Engineer: What is the target, and where is the site?

Analyst: It is a protein containing an antirepressor Ant N-terminal domain. The site spans its N-terminal strands and the neighboring helices.

Engineer: The target sequence is: MSNQVITVNEKEISIQSYYNEKFVAIKPICEAIGVDYDNQIEKINSDEILSQLTPLRGATGADGKTYKMRVISLRYVFGWLFTINPNKVKPEIKQDVINYKKECYDALFDTFTKRTSILKEKTKLQLEIEALEKELEEDTRVQKIKELKSSVKNASQRLNSLDKNVVDEQLDLFKKE

Our starting 64-residue minibinder is: SISEDELLNKMIEYLKKYKNGEMSKEDFKEGIAYLRENADEEYFLEGYMFLLMLYYFGKNVKLQ

Co-folded model of the target and the binder:
Amino acid sequence: MSNQVITVNEKEISIQSYYNEKFVAIKPICEAIGVDYDNQIEKINSDEILSQLTPLRGATGADGKTYKMRVISLRYVFGWLFTINPNKVKPEIKQDVINYKKECYDALFDTFTKRTSILKEKTKLQLEIEALEKELEEDTRVQKIKELKSSVKNASQRLNSLDKNVVDEQLDLFKKE
Amino acid sequence: SISEDELLNKMIEYLKKYKNGEMSKEDFKEGIAYLRENADEEYFLEGYMFLLMLYYFGKNVKLQ
């Protein structure tokens, strides 16, 4: 079991695993960044996508008791955070919200364009492999091996034919008598 | 490749060290780049976006 607890601005944020996904509770994050939890839940409930991605799950509060809290997976938490209006947060965190959003956008864009760059590299490597394989087909040693194998097959066929004729001739001699 | 748990642990550890002055900005960037090269892409992206939240919104970040 690999649960992690991170203290952010004196609030404990627990990262919990469930069915191989990692989740965090929304309320401690709201408290750590100074946004109104009830307003955020109201926004989430009215969002057709986020409302389906923020189930209630048991989470342990500061008093050691387990409470049902809205949680969101790490996969989707940026989606919720991206909806936070910088003009509605405390003035001292407004620029941090703006910077967070900008850097998340840059990370997504870089990841997408990096996939394209990797696909281009894969294609280049595949072309190099094809070129080397073509050189192997034209290599005299490879050609000689193919020719020798063909000659062995031919010789085997000739031996099979010869053996069949010898047997047939011996059988014919026994019948001529 | 690095497990999802190890990835998150390392990201948070590096952030803590950077914010405490125990790791330079350059060493922090190099550490994150290493994790990017050695972890599954999807695990890195979701972890990194969570790390950015801790970076920009957290004035104090501590492991346990």

How are mutations judged?

Analyst: Structures and effects alike are computed, not measured, with each effect drawn from comparing predicted interfaces. Each step modifies the parent sequence, the best binder so far.

Engineer: What does L8->K/F57->W do?

Analyst: Binder L8 rests against target K22 and L74, and F57 against target I33, D96, V97 and Y100. The predicted effect is strongly negative, with no reliable pose. A charge near K22 or an oversized ring could be responsible.

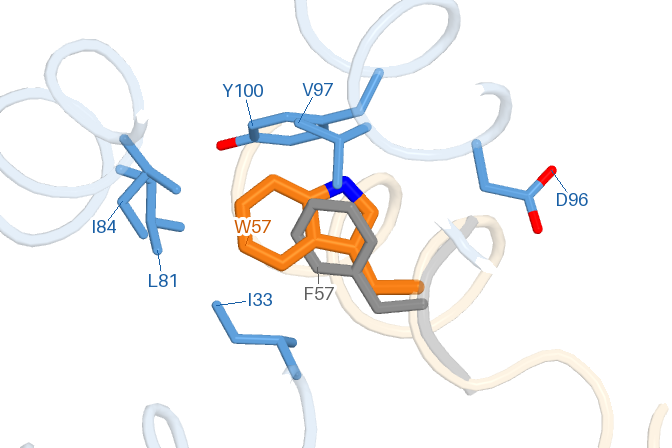
F57->W among target I33, V97 and Y100, with the old side chain gray, the new one orange and target residues blue. In every panel, a dashed line is a polar contact in that particular model; the text follows the consensus of the predictions, so the two can differ.

Engineer: And F50->L/L54->A?

Analyst: F50 meets target I6, I15, V24 and L74, while L54 grazes I6 and V8. Computed binding goes down sharply, and the binder cannot be placed confidently. Shrinking both probably leaves this hydrophobic surface underfilled.

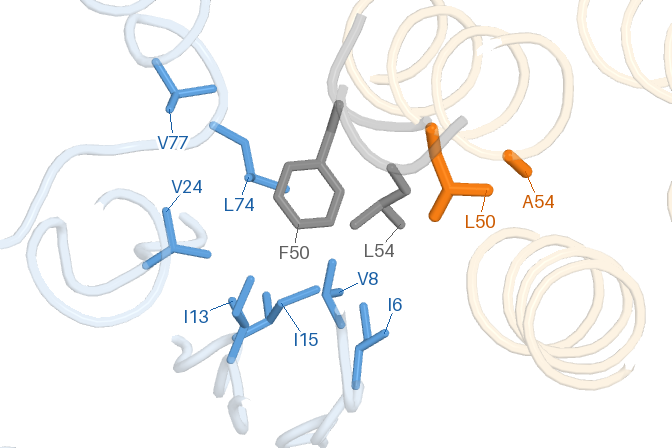
F50->L/L54->A laid onto the earlier pose, near target I6, I15, V24 and L74.

Engineer: What about I12->A/Y56->G?

Analyst: I12 touches target I6. Y56 lies along target D96, N99, Y100 and E103, hydrogen bonding to E103. The variant scores far below the parent sequence, with no dependable pose. Both mutations remove packing surface, and glycine may also loosen the binder's third helix.

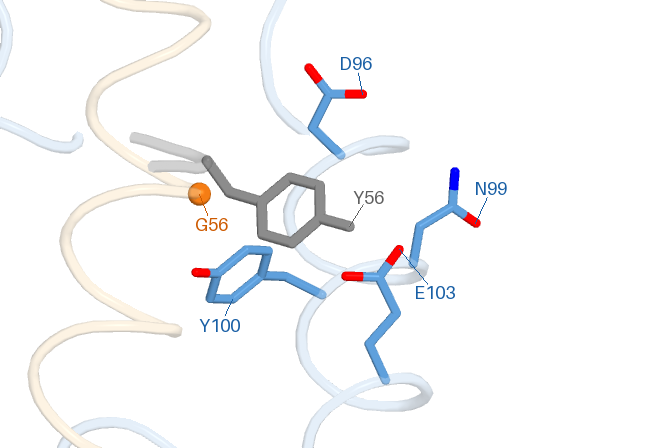
Y56->G beside target D96, N99, Y100 and E103.

Engineer: How does G58->S/K59->P fare?

Analyst: In the binder's tail, G58 brushes target V8 and N9, and K59 makes a backbone hydrogen bond to N9. The pair is computed to be unfavorable, and its placement is uncertain. Both replacements restrict the backbone, perhaps disturbing this turn.

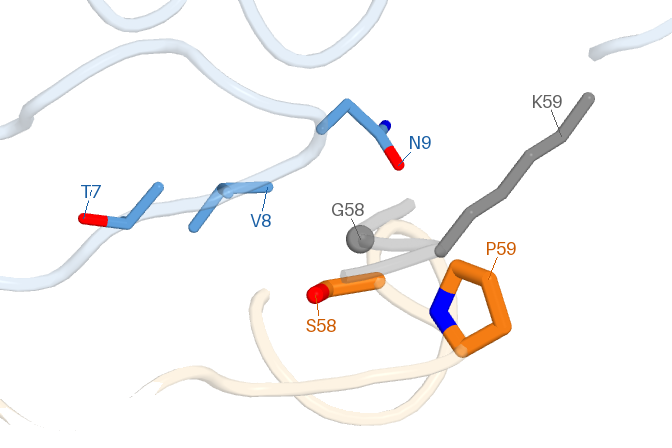
G58->S/K59->P near target T7, V8 and N9.

Engineer: What happens with E46->I/Q64->H?

Analyst: E46 leans on target R75, while Q64 packs and pairs backbones with target V5. This step is predicted to boost binding and becomes the parent sequence. I46 adds contact with target L74, and H64 adds packing on I6 and a hydrogen bond to T7. Either gain could account for it.

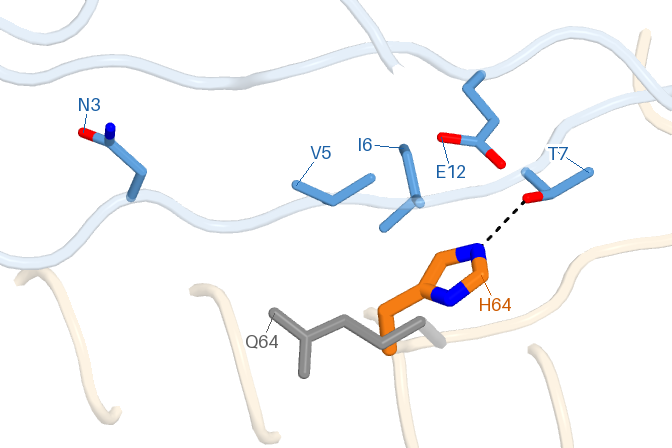
Q64->H alongside target V5, I6 and T7.

Engineer: And E4->Y/L8->R?

Analyst: Both binder residues touch target K22, and L8 also meets Q4 and I15. Computed binding drops steeply, leaving no trustworthy pose. Removing an acid and adding a base beside K22 may create repulsion.

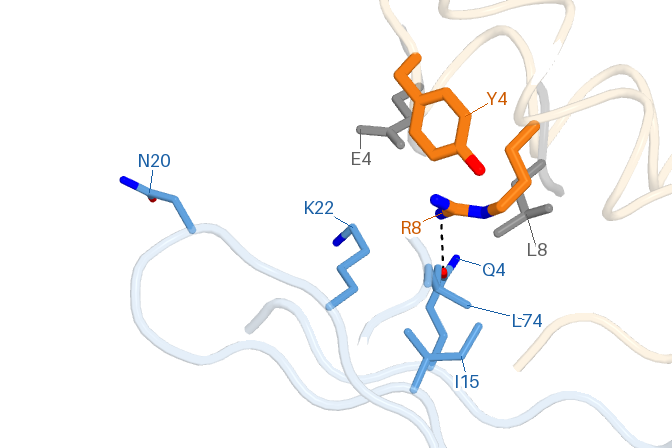
E4->Y/L8->R around target Q4, I15 and K22.

Engineer: What does F50->L/Y56->R give?

Analyst: F50 covers target I6, I15, V24 and L74, and Y56 contacts N99, Y100 and E103. The predicted effect is heavily negative. R56 forms a salt bridge with target E103, but L50 only skims I15 and F78, and binder M53 loses target I29 and L81. Lost hydrophobic packing plausibly outweighs the new charge pair.

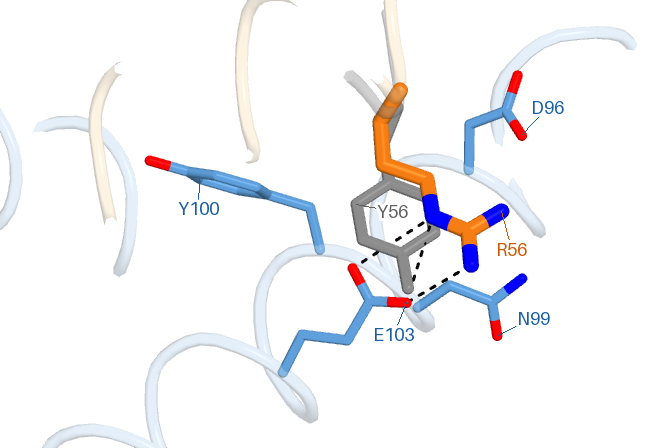
Y56->R facing target N99, Y100 and E103.

Engineer: How about M49->L/N60->S?

Analyst: M49 sits against target F78, C104 and L108, and N60 pairs backbones with target N9. Computed binding goes up, so both mutations enter the parent sequence. L49 keeps F78 and C104, S60 adds a hydrogen bond to N9, and binder E42 gains a salt bridge with target R75. A better-anchored tail may help, though neither mutation is isolated.

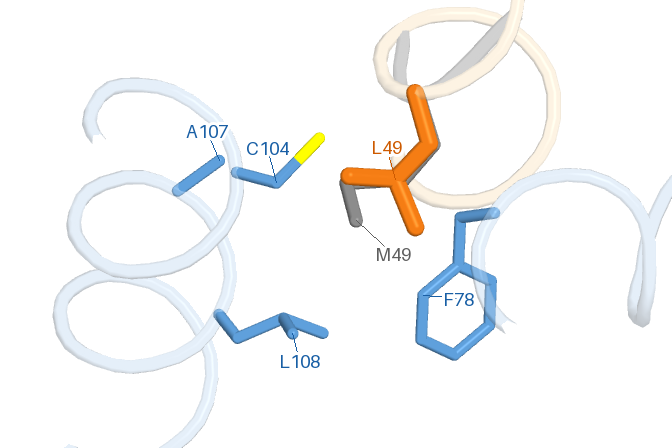
M49->L beside target F78, C104 and L108.

Engineer: What about E4->V/D5->E?

Analyst: E4 touches target K22, while D5 forms a salt bridge with it and a hydrogen bond to Q4. This variant scores below the parent sequence. V4 still touches K22, but E5 bonds to target S2 instead. Losing charge pairing at K22 is a likely cost.

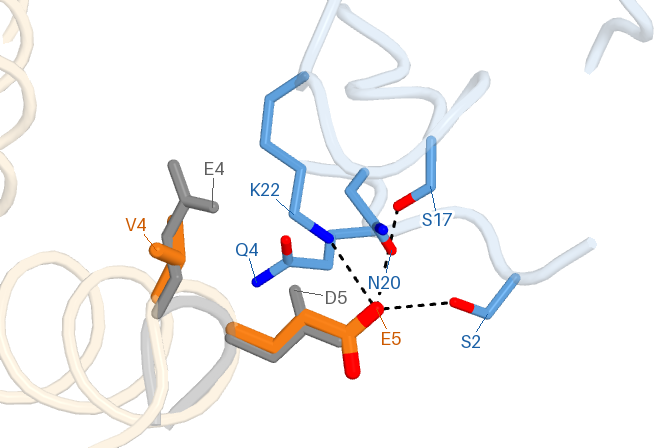
E4->V/D5->E near target S2, Q4 and K22.

Engineer: And V61->S alone?

Analyst: V61 makes only glancing contact with target T7. The mutation is predicted to diminish binding. S61 gains a hydrogen bond to target N9, but binder F50 loses target I6 amid other shifts. Valine may help hold the tail in place.

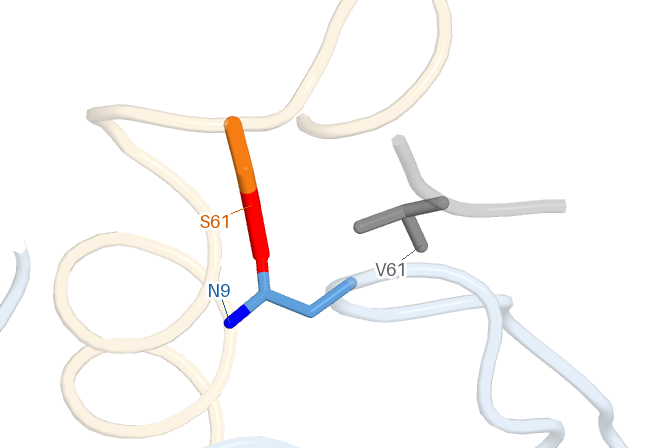
V61->S near target N9, with the old binder laid onto the new pose.

Engineer: What comes of L49->M/F57->A?

Analyst: L49 contacts target F78 and C104, and F57 nestles among I33, D96, V97 and Y100. The combination is computed to be very unfavorable. M49 regains target L108, but of those four partners A57 keeps only I33. The emptied space probably matters, although reverting position 49 may contribute.

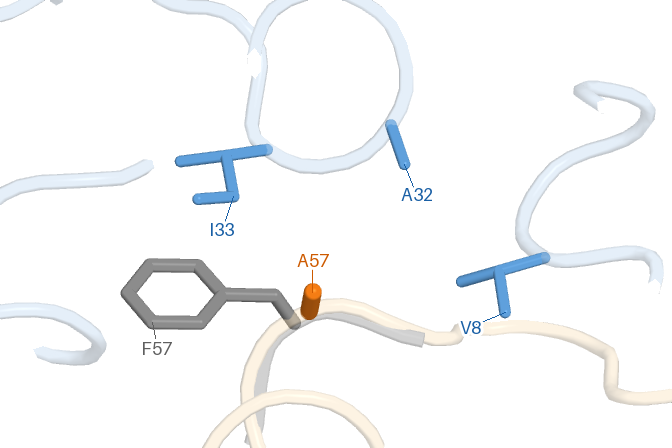
F57->A near target V8, A32 and I33, with the old binder laid onto the new pose.

Engineer: And L49->V/K62->N?

Analyst: L49 touches target F78 and C104, while K62 pairs backbones with target T7. Computed binding goes down a long way. Those contacts all survive, so they do not explain it. Valine's weaker preference for helices is one possibility.

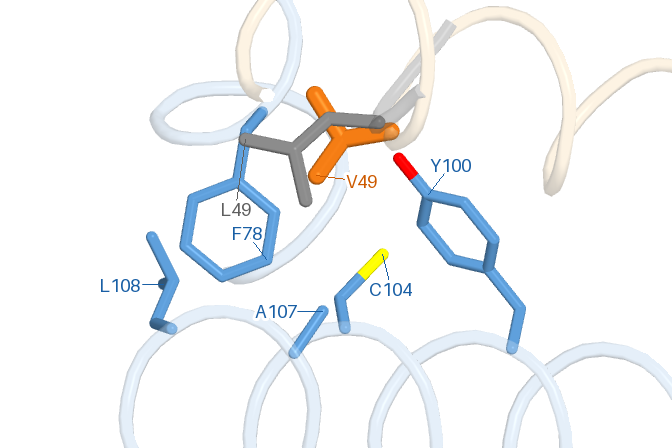
L49->V beside target F78, Y100 and C104.

Engineer: What does F57->M do alone?

Analyst: The ring contacts target I33, D96, V97 and Y100. Predicted binding is essentially unchanged, and the parent sequence keeps F57. M57 retains I33 and Y100, suggesting that a long hydrophobic side chain can substitute for the ring.

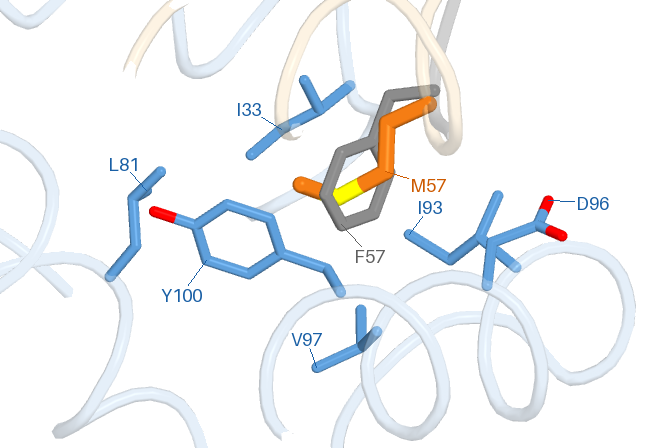
F57->M among target I33, D96, V97 and Y100.

Engineer: How does L8->R/M53->F fare?

Analyst: L8 lies against target I15 and K22, and M53 reaches I29, L81 and Y100. The predicted effect is negative. R8 hydrogen bonds to target Q4 but brings positive charge close to K22. F53 gains target I13 and I33 while losing Y100. Repulsion would fit the earlier basic substitutions at position 8, though each had a companion mutation.

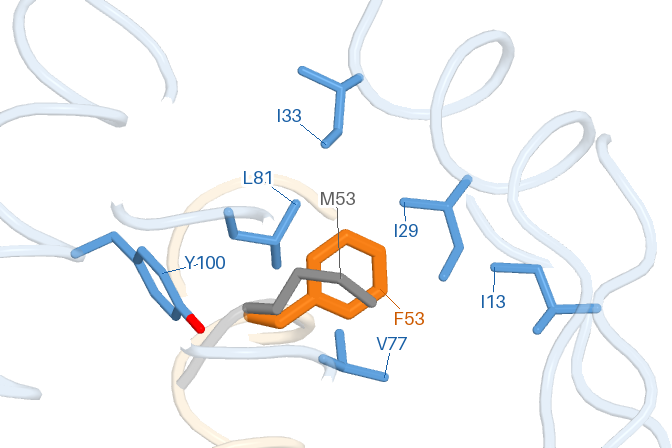
M53->F among target I13, I29, I33, L81 and Y100.

Engineer: What about I12->F?

Analyst: I12 touches just I6 on the target. The variant scores above the parent sequence and replaces it. F12 spans target I6 and I15, while binder L8 shifts from I15 to Q4 and L74. The larger ring probably covers the hydrophobic face of these strands more fully.

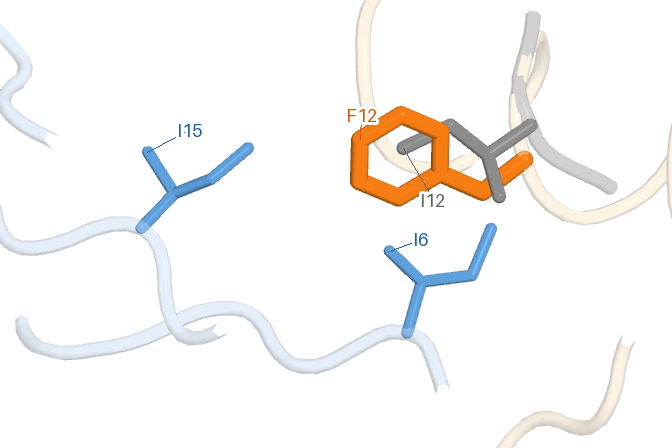
I12->F against target I6 and I15.

Engineer: And I46->E/L49->I?

Analyst: I46 meets target L74 and R75, and L49 now contacts F78, C104 and L108. The step is computed to be unfavorable and is not kept. I49 preserves those partners, whereas E46 loses L74. That loss, or isoleucine's different branching, could be the cause.

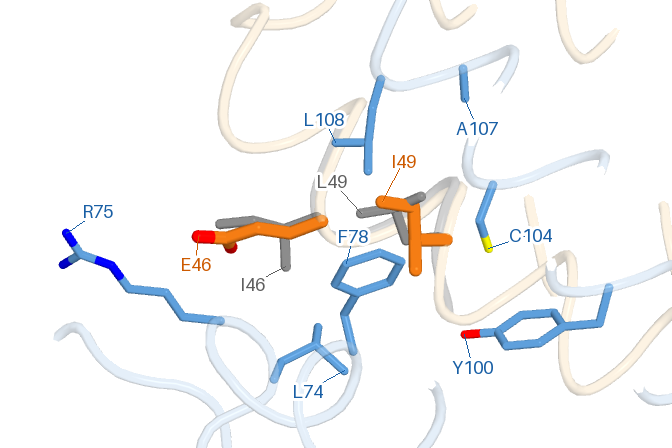
I46->E/L49->I near target L74, R75, F78 and C104.

Engineer: Which design is best overall?

Analyst: The one carrying I12->F/E46->I/M49->L/N60->S/Q64->H. It scores far above the start, with a confidently predicted interface.

Its sequence is: SISEDELLNKMFEYLKKYKNGEMSKEDFKEGIAYLRENADEEYFLIGYLFLLMLYYFGKSVKLH

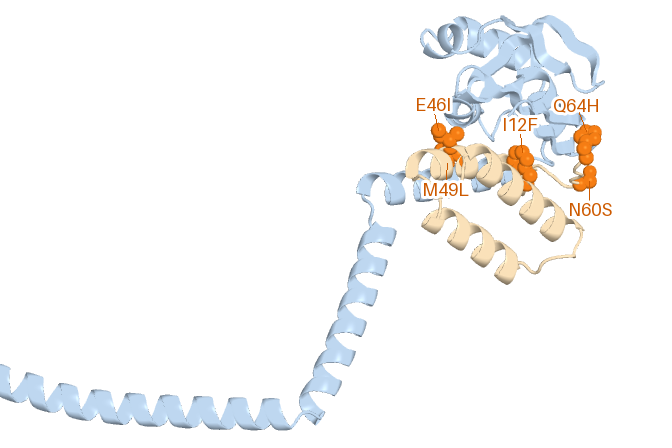
The final complex, target pale blue and binder pale orange, with side chains that differ from the start as orange spheres.

Engineer: So what does this target want from a binder?

Analyst: The predictions favor a broad hydrophobic face on the third helix. That means binder I46 against target L74, L49 against F78 and C104, F50 over I15 and V24, M53 toward I29 and L81, and Y56 along Y100. Position 57 takes phenylalanine or methionine against target I33 and Y100.

On the first helix, they favor an aromatic at 12 over target I6 and I15, leucine at 8, and acidic residues near target K22. The tail, with S60, V61 and H64, does best following the target strand, with backbone bonds to T7 and N9.

They disfavor positive charge at binder position 8, shrinking the large hydrophobic residues, valine or isoleucine at 49, and a constrained turn at 58 and 59. Those warnings rest on paired mutations, so individual blame remains uncertain.